# Notebook: a nanobody at the loops and strands of a DUF2958 protein

## The starting interface

The target was a DUF2958 domain-containing protein from Bacillota, possibly shown here as one domain of it. The binder was a nanobody, numbered sequentially along its chain rather than by an antibody scheme. Structures and outcomes alike were computed: each verdict below records how a structure prediction model saw the interface, and nothing was measured at the bench.

Target sequence: MKLITKELEKLFEKYPIGSQDGLAGKAKVIAKFFNPTGVGTWIITEGNKLENGDYEMFGYCHLGDDEMAELGYVMLSELENLKLPFGLKVERDLYMPKDCDLIQAMKTTGITPPSYMLEDYEKEQNNDNMDYDY

Starting binder sequence: QVQLQESGGGLVQAGGSLRLSCAASGTTFNPDIMGWYRQAPGKQREWVAGIKSDGTTDYADFVKGRFTISRDNAKNTVFLQMNSLKPEDTAVYYCNRIILGDPIYPGPWGKGTQVTVSS

A model of the two together, with the target as the first chain:
């Protein structure tokens, strides 16, 4: 399966590396890539196309261990070259909600969001909805 | 509600052999594909070998013909024969199902079985 489509190329142009700094769990998701063997999920929020046609991507990388999962960088070529059982390849999730943020993507994946990210996310949601009659 | 029990680990000298076992219990357990994984301290869990229900096998490059995965359909058990062991094979070994094309996390892991290869 092709990991990067024309639609995703446009999203990467909209959300280059650094473009969603400070948004944490509210960052919009460009794509979710996953290992069809059930270990490995990459929820991508930012990325730059490189001169060689590769992508430098940033997102939440979960490789089967909640304690080691973290925000970080991954190259498209690293995902494309990952050797999986039986000649399988990393796939793109085709069923992600449109305009999904990082916390929503984690929850639909069955990943528990880290406490620091969830706490900030809940506070910002409450502030966005509050009436400031002053 | 499937429970996976890994066994057969231990301490062995380099060049030695071990045979790991993975027994399934609980509800009906009929995954098309079973796999062995390993995790060394401070490293990510990595796939080692897989076996389909039809007996088709595949292996990670780092085993290079040293490991053999097999399956006993009558006992609902998966094995990993590990030969020519090296110190870098030291890890906790886990078995789990491999679910094709499903983005859902594979579910809980067993406690694993420790393999320690001395130099």
């Amino acid at each position: 399966m092709k990991l990067i489509t024309k639609e995703l190329e446009k999203l990467f142009e909209k959300y280059p590396i650094g473009s969603q700094d400070g948004l944490a769990g509210k960052a919009k998701v460009i794509a979710k890539f996953f290992n069809p063997t059930g270990v490995g999920t990459w929820i991508i929020t930012e990325g730059n196309k490189l001169e060689n046609g590769d992508y430098e991507m940033f997102g939440y990388c979960h490789l089967g261990d909640d304690e080691m999962a973290e925000l970080g960088y991954v190259m498209l070529s690293e995902l494309e070259n990952l050797k999986l059982p039986f000649g399988l390849k990393v796939e793109r999730d085709l069923y992600m909600p449109k305009d999904c943020d990082l916390i929503q993507a984690m929850k639909t994946t069955g990943i528990t969001p880290p406490s620091y990210m969830l706490e900030d996310y809940e506070k910002e949601q409450n502030n966005d909805n509050m009436d400031y009659d002053y | 509600q499937v429970q996976l029990q890994e066994s057969g680990g231990g301490l062995v000298q380099a060049g030695g052999s071990l045979r790991l076992s993975c027994a399934a219990s609980g509800t009906t357990f009929n995954p098309d594909i079973m796999g062995w994984y390993r995790q060394a301290p401070g490293k990510q869990r990595e796939w080692v070998a897989g076996i389909k229900s039809d007996g088709t096998t595949d292996y990670a490059d780092f085993v290079k013909g040293r490991f053999t995965i097999s399956r006993d359909n009558a006992k609902n058990t998966v094995f990993l024969q590990m030969n020519s062991l090296k110190p870098e094979d030291t890890a906790v070994y886990y078995c789990n199902r491999i679910i094709l094309g499903d983005p859902i996390y594979p579910g809980p892991w067993g406690k694993g079985t420790q393999v320690t290869v001395s130099s």

In the starting model, the binder's CDR2 sat over target F86. K52 and T56 rested against that ring, and D58 hydrogen-bonded to its backbone. CDR3 ran along the target's F34–G38 stretch, with I98 against T37, P103 against F34 and P106 against G38. The side chain of Y105 hydrogen-bonded to the backbone of G64. Framework residues also took part: Y37 and W109 met V39, W47 met P85, Q39 hydrogen-bonded to D65, and D61 formed a salt bridge with K83.

Each step below was compared with the parent sequence, meaning the best design up to that point.

## CDR2 and the CDR3 loop

Step 1 combined K52->H, L100->T and Y105->S. The binder bearing all three was predicted to stick to the target about as well as the parent sequence, which stayed in place. K52 had lain against F86, L100 against L88, and Y105 against G64 with its hydrogen bond. The replacements made only slight contact, H52 with F86, T100 with P36 and L88, and S105 with T109. These losses did not explain the level result.

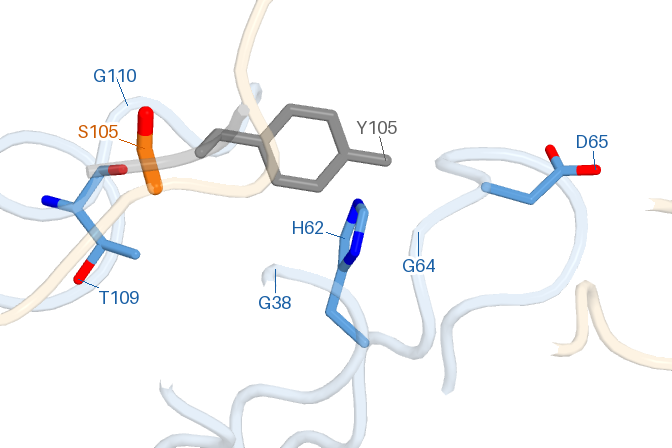
Close-up of Y105->S, old side chain gray and new one orange, with target residues G38, H62, G64, D65, T109 and G110 in blue. In every panel, a dashed line is a polar contact in that particular model; the text counts only contacts that most of the models share.

Step 2 was G101->S alone. Predicted binding was preserved, at about the parent's level, and the parent sequence was kept. G101 had only brushed F34, P36 and E91, and S101 had no lasting contact with the target. Serine is a small addition, so there was probably little to lose or gain here.

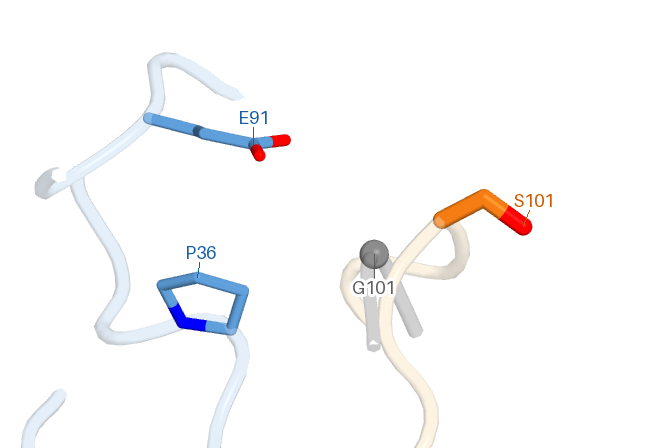
Close-up of G101->S, with target residues P36 and E91.

Step 3 paired K52->I with G101->W. With both in place, the target was predicted to be engaged worse than by the parent sequence, which remained unchanged. K52 had rested on F86, while G101 had made light contact with P36 and its neighbors. The model gave no dependable placement for either new side chain. Tryptophan's bulk may have been hard to fit where glycine had been, but the pairing leaves the blame unassigned.

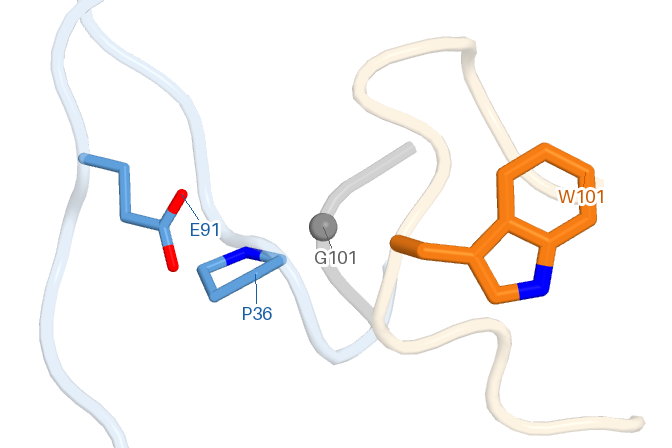
Close-up of G101->W, with target residues P36 and E91.

## The acidic residue of CDR2

Step 4 was D58->Y. The predicted outcome, with the parent sequence as the point of comparison, was a loss, and D58 stayed. This aspartate had lain against F86 while its side chain hydrogen-bonded to that residue's backbone. Y58 could not be placed with confidence. Tyrosine is much larger and carries no charge, so it was probably a poor stand-in for a compact acid at this spot.

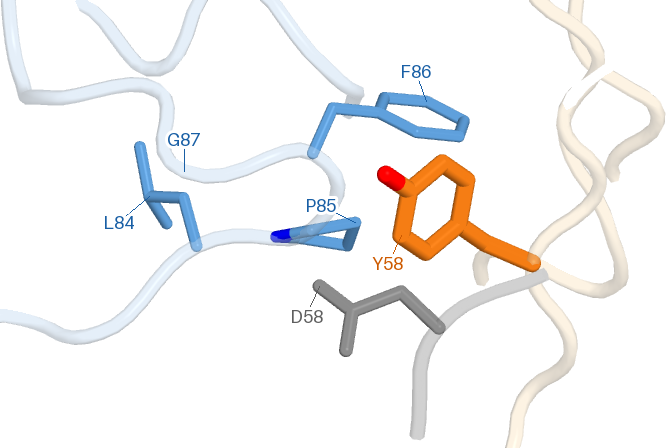
Close-up of D58->Y, with target residues L84, P85, F86 and G87.

## CDR3, from its center to its edges

Step 5 was I104->K, and its predicted consequence was better binding. K104 was carried forward into a new parent sequence. Neither I104 nor K104 had a lasting contact with the target, so the gain could not be read from the residue itself. The pose shifted, and nearby P106 now also met T37.

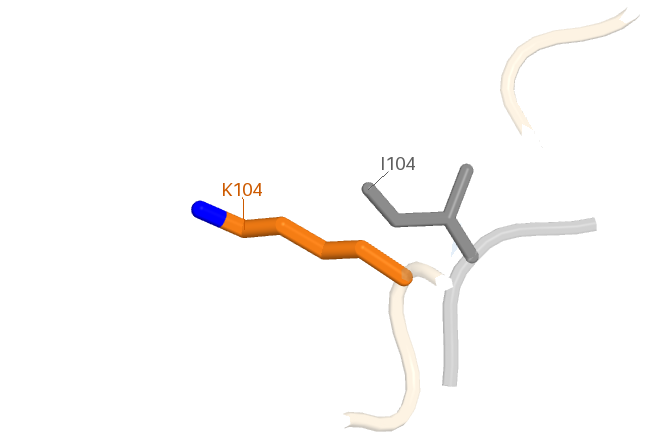
Close-up of I104->K, where no target residue is close enough to be drawn.

Step 6 combined K52->Y, L100->K and P106->R. Verdict: a binder predicted to be impaired, so the parent sequence stood. K52 had covered F86, L100 had met P36 and L88, and P106 had sat against T37 and G38. None of the three replacements settled into a trustworthy position. Two of them put a long, positively charged chain where a nonpolar one had been, which may have contributed, though the step cannot separate them.

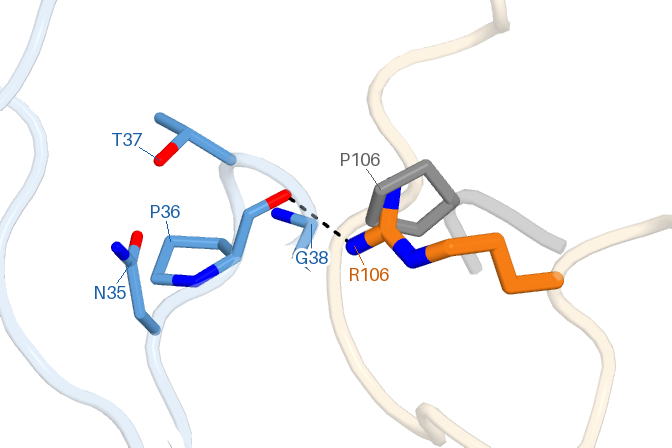
Close-up of P106->R, with target residues N35, P36, T37 and G38.

Step 7 was P103->W. The binder bearing it was predicted to stick to the target far worse than the parent sequence, and P103 was retained. The proline had fitted against F34 and D93. The model was unsure where W103 belonged. The likeliest reason is size, since tryptophan is far bulkier than proline.

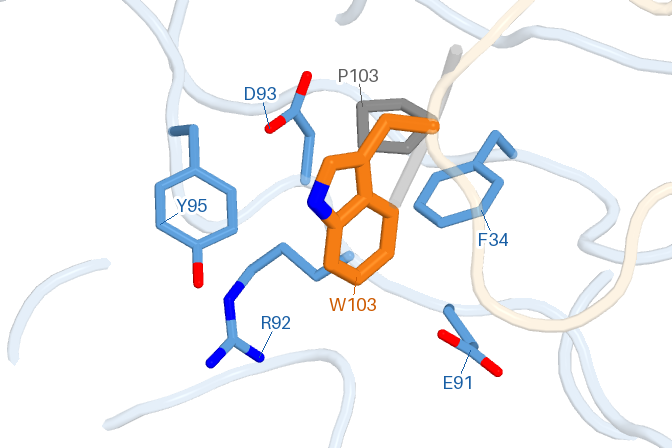
Close-up of P103->W, with target residues F34, E91, R92, D93 and Y95.

Step 8 joined I98->G and D102->F. Predicted binding was severely impaired, and neither substitution was kept. I98 had rested on T37, and D102 had only grazed F34. Neither new residue was placed reliably. Glycine has no side chain with which to replace isoleucine's contact, a plausible part of the loss, but the larger, uncharged F102 may have mattered as well.

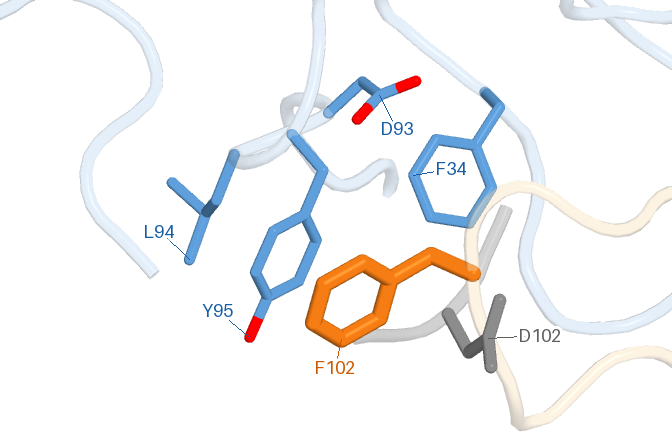
Close-up of D102->F, with target residues F34, D93, L94 and Y95.

Step 9 paired K52->L with P106->Q. With both in place, the target was predicted to be engaged about as well as by the parent sequence, which was left as it was. L52 kept the contact with F86, whereas Q106 retained only a light touch on G38 where P106 had met T37 and G38. The pose moved. Y37 met V39, Q39 hydrogen-bonded to D65, and R45 to the backbone of G64, while T56 lost F86 and the backbone of G101 lost its hydrogen bond to E91. These exchanges may have offset one another.

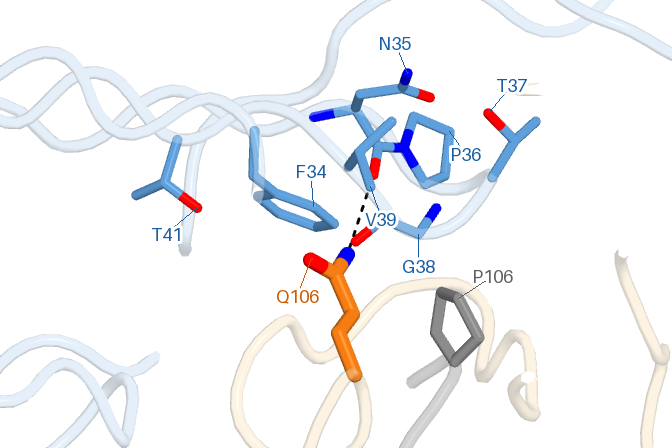
Close-up of P106->Q, with target residues F34, N35, P36, T37, G38, V39 and T41.

## CDR2 and CDR3 changed together

Step 10 combined K52->M, I98->S and K104->F. The predicted outcome against the parent sequence was a gain, and all three were carried forward. M52 kept the contact with F86. I98 had only rested on T37, while the side chain of S98 also hydrogen-bonded to the backbone of T37 and G38. F104 lay against T109 and G110, where K104 had touched nothing steadily. The pose shifted too: Q39 regained D65, but L100 lost P36 and L88. New polar and aromatic contacts plausibly helped, with no way to rank the three substitutions.

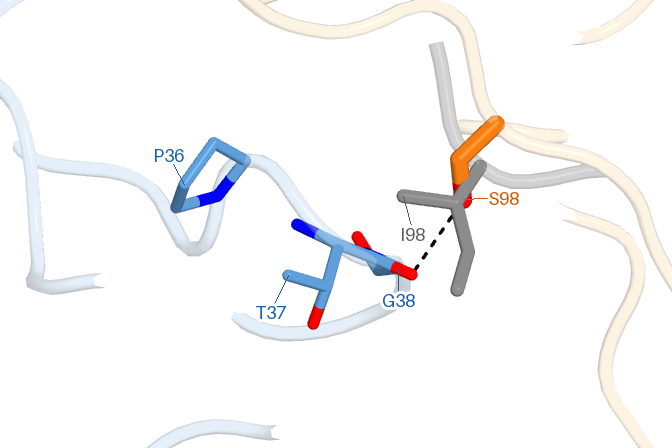
Close-up of I98->S, the old binder laid onto the new pose, with target residues P36, T37 and G38.

Step 11 was P103->V. Its predicted consequence was worse binding, and P103 stayed. The proline had touched both F34 and D93, and V103 kept only F34. The lost contact with D93 may account for the drop.

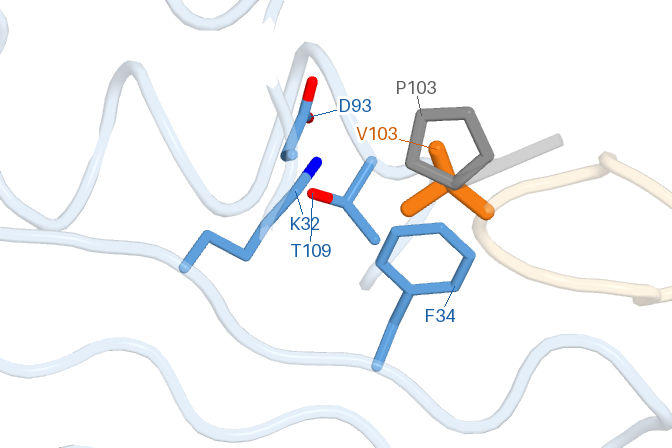
Close-up of P103->V, with target residues K32, F34, D93 and T109.

Step 12 joined T56->I and Y105->P. Verdict: a binder predicted to be improved, and both substitutions entered the parent sequence. I56 stayed against F86, and its more greasy side chain suits an aromatic ring. Y105 had made broad contact from H62 to I111, with hydrogen bonds to G64 and T109, while P105 kept only T109. Elsewhere, backbone hydrogen bonds appeared from G101 to P36 and from P103 to K32, and P106 met G38. Those gains may have outweighed the tyrosine's losses, but the two substitutions were not tested apart.

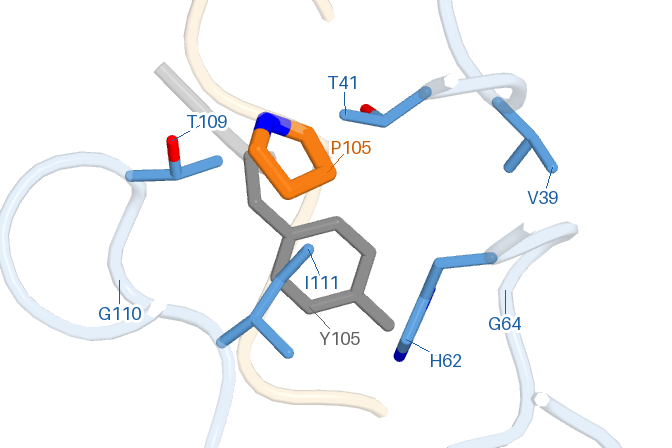
Close-up of Y105->P, with target residues V39, T41, H62, G64, T109, G110 and I111.

## The start of CDR3 and its neighbors

Step 13 combined S98->I and I99->R. The binder bearing both was predicted to stick to the target far worse than the parent sequence, which was kept. S98 had hydrogen-bonded to the backbone of T37, whereas I98 could only rest against T37. I99 had grazed P36, and R99 held nothing steadily. The pose shifted, costing I33 its contact with T37, Y37 its contact with V39 and Q39 its hydrogen bond to D65. Losing polar contacts probably hurt, though either substitution could have driven the shift.

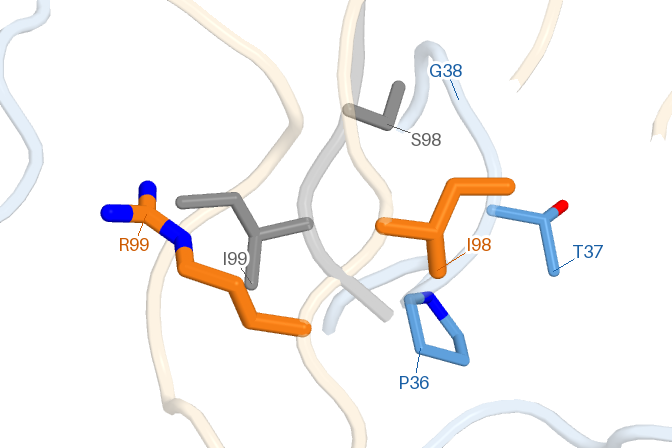
Close-up of S98->I and I99->R, with target residues P36, T37 and G38.

Step 14 brought together G50->A, I56->V and P106->A. Predicted binding was heavily impaired, and the parent sequence held. A50 gained contact with P85 and F86, and V56 stayed on F86. P106, however, had met G38 and V39, and the smaller A106 met nothing steadily. The backbone hydrogen bond between G101 and P36 also disappeared. The lost proline contact is a reasonable suspect, not a proven one.

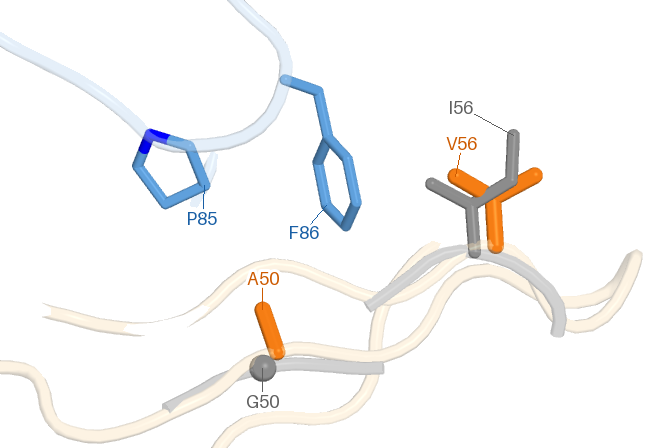
Close-up of G50->A and I56->V, with target residues P85 and F86.

Step 15 combined S98->L, I99->M and P103->G. With these in place, the target was predicted to be engaged far worse than by the parent sequence, so none was adopted. L98 rested on P36 and T37 but lost the serine's hydrogen bond. M99 made only slight contact with E91. G103 formed backbone hydrogen bonds to E91 and L94, yet gave up P103's contacts with F34 and D93. The pose shifted, and Q39 lost D65. Glycine's missing side chain may have been costly, but three changes were entangled.

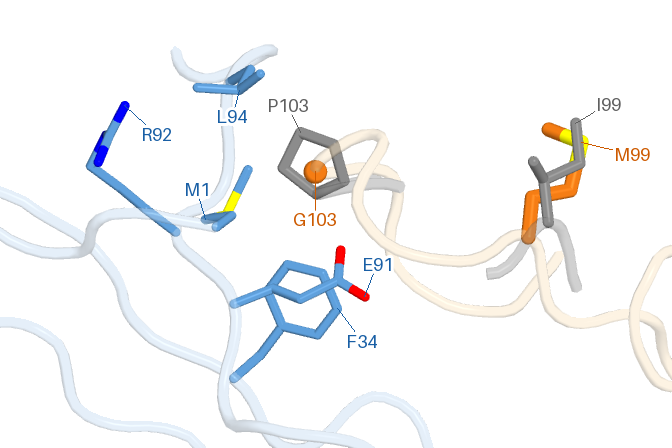
Close-up of P103->G and I99->M, the old binder laid onto the new pose, with target residues M1, F34, E91, R92 and L94.

## The final design

The best design was the parent sequence left by step 12. It differed from the start by K52->M, T56->I, I98->S, I104->F and Y105->P, and was predicted to bind far better than the start. The model's confidence in its interface was moderate.

Final binder sequence: QVQLQESGGGLVQAGGSLRLSCAASGTTFNPDIMGWYRQAPGKQREWVAGIMSDGITDYADFVKGRFTISRDNAKNTVFLQMNSLKPEDTAVYYCNRSILGDPFPPGPWGKGTQVTVSS

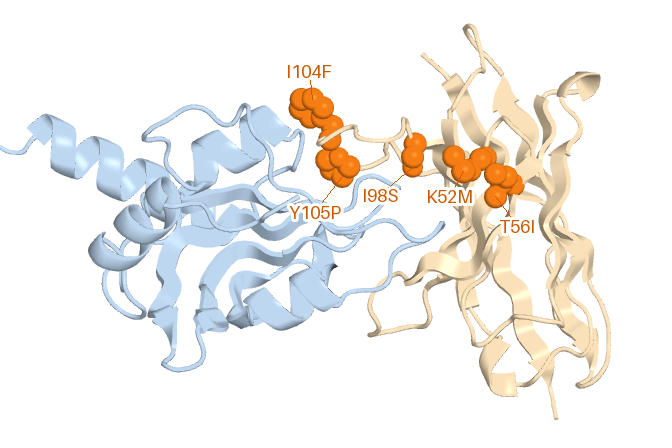
The whole final complex, target pale blue and binder pale orange, with the side chains that differ from the start as orange spheres.

## What this target wants from a binder

The predictions favor a CDR2 that covers F86. Position 52 kept that contact as lysine, leucine or methionine, and methionine was part of a gain. Isoleucine suited position 56, again as part of a gain. D58 is best left alone: its one replacement, tyrosine, was predicted to weaken binding.

In CDR3, P103 is the clearest position to protect. Tryptophan and valine each did worse alone, and glycine fell within a failed combination. Serine at 98 is favored for its hydrogen bond to the backbone of T37; glycine, isoleucine and leucine there all came in combinations that fared far worse. Phenylalanine at 104, against T109, and proline at 105 both arrived with gains, though neither was isolated.

P106 is worth keeping near G38, with some doubt. Glutamine was tolerated in a pair, while arginine and alanine appeared in losing sets. G101 accepted serine, but tryptophan there came with a loss, so bulk is a risk.

The framework contacts, notably Q39 with D65 and W47 with P85, were never substituted. Keeping them is a cautious choice rather than a tested lesson.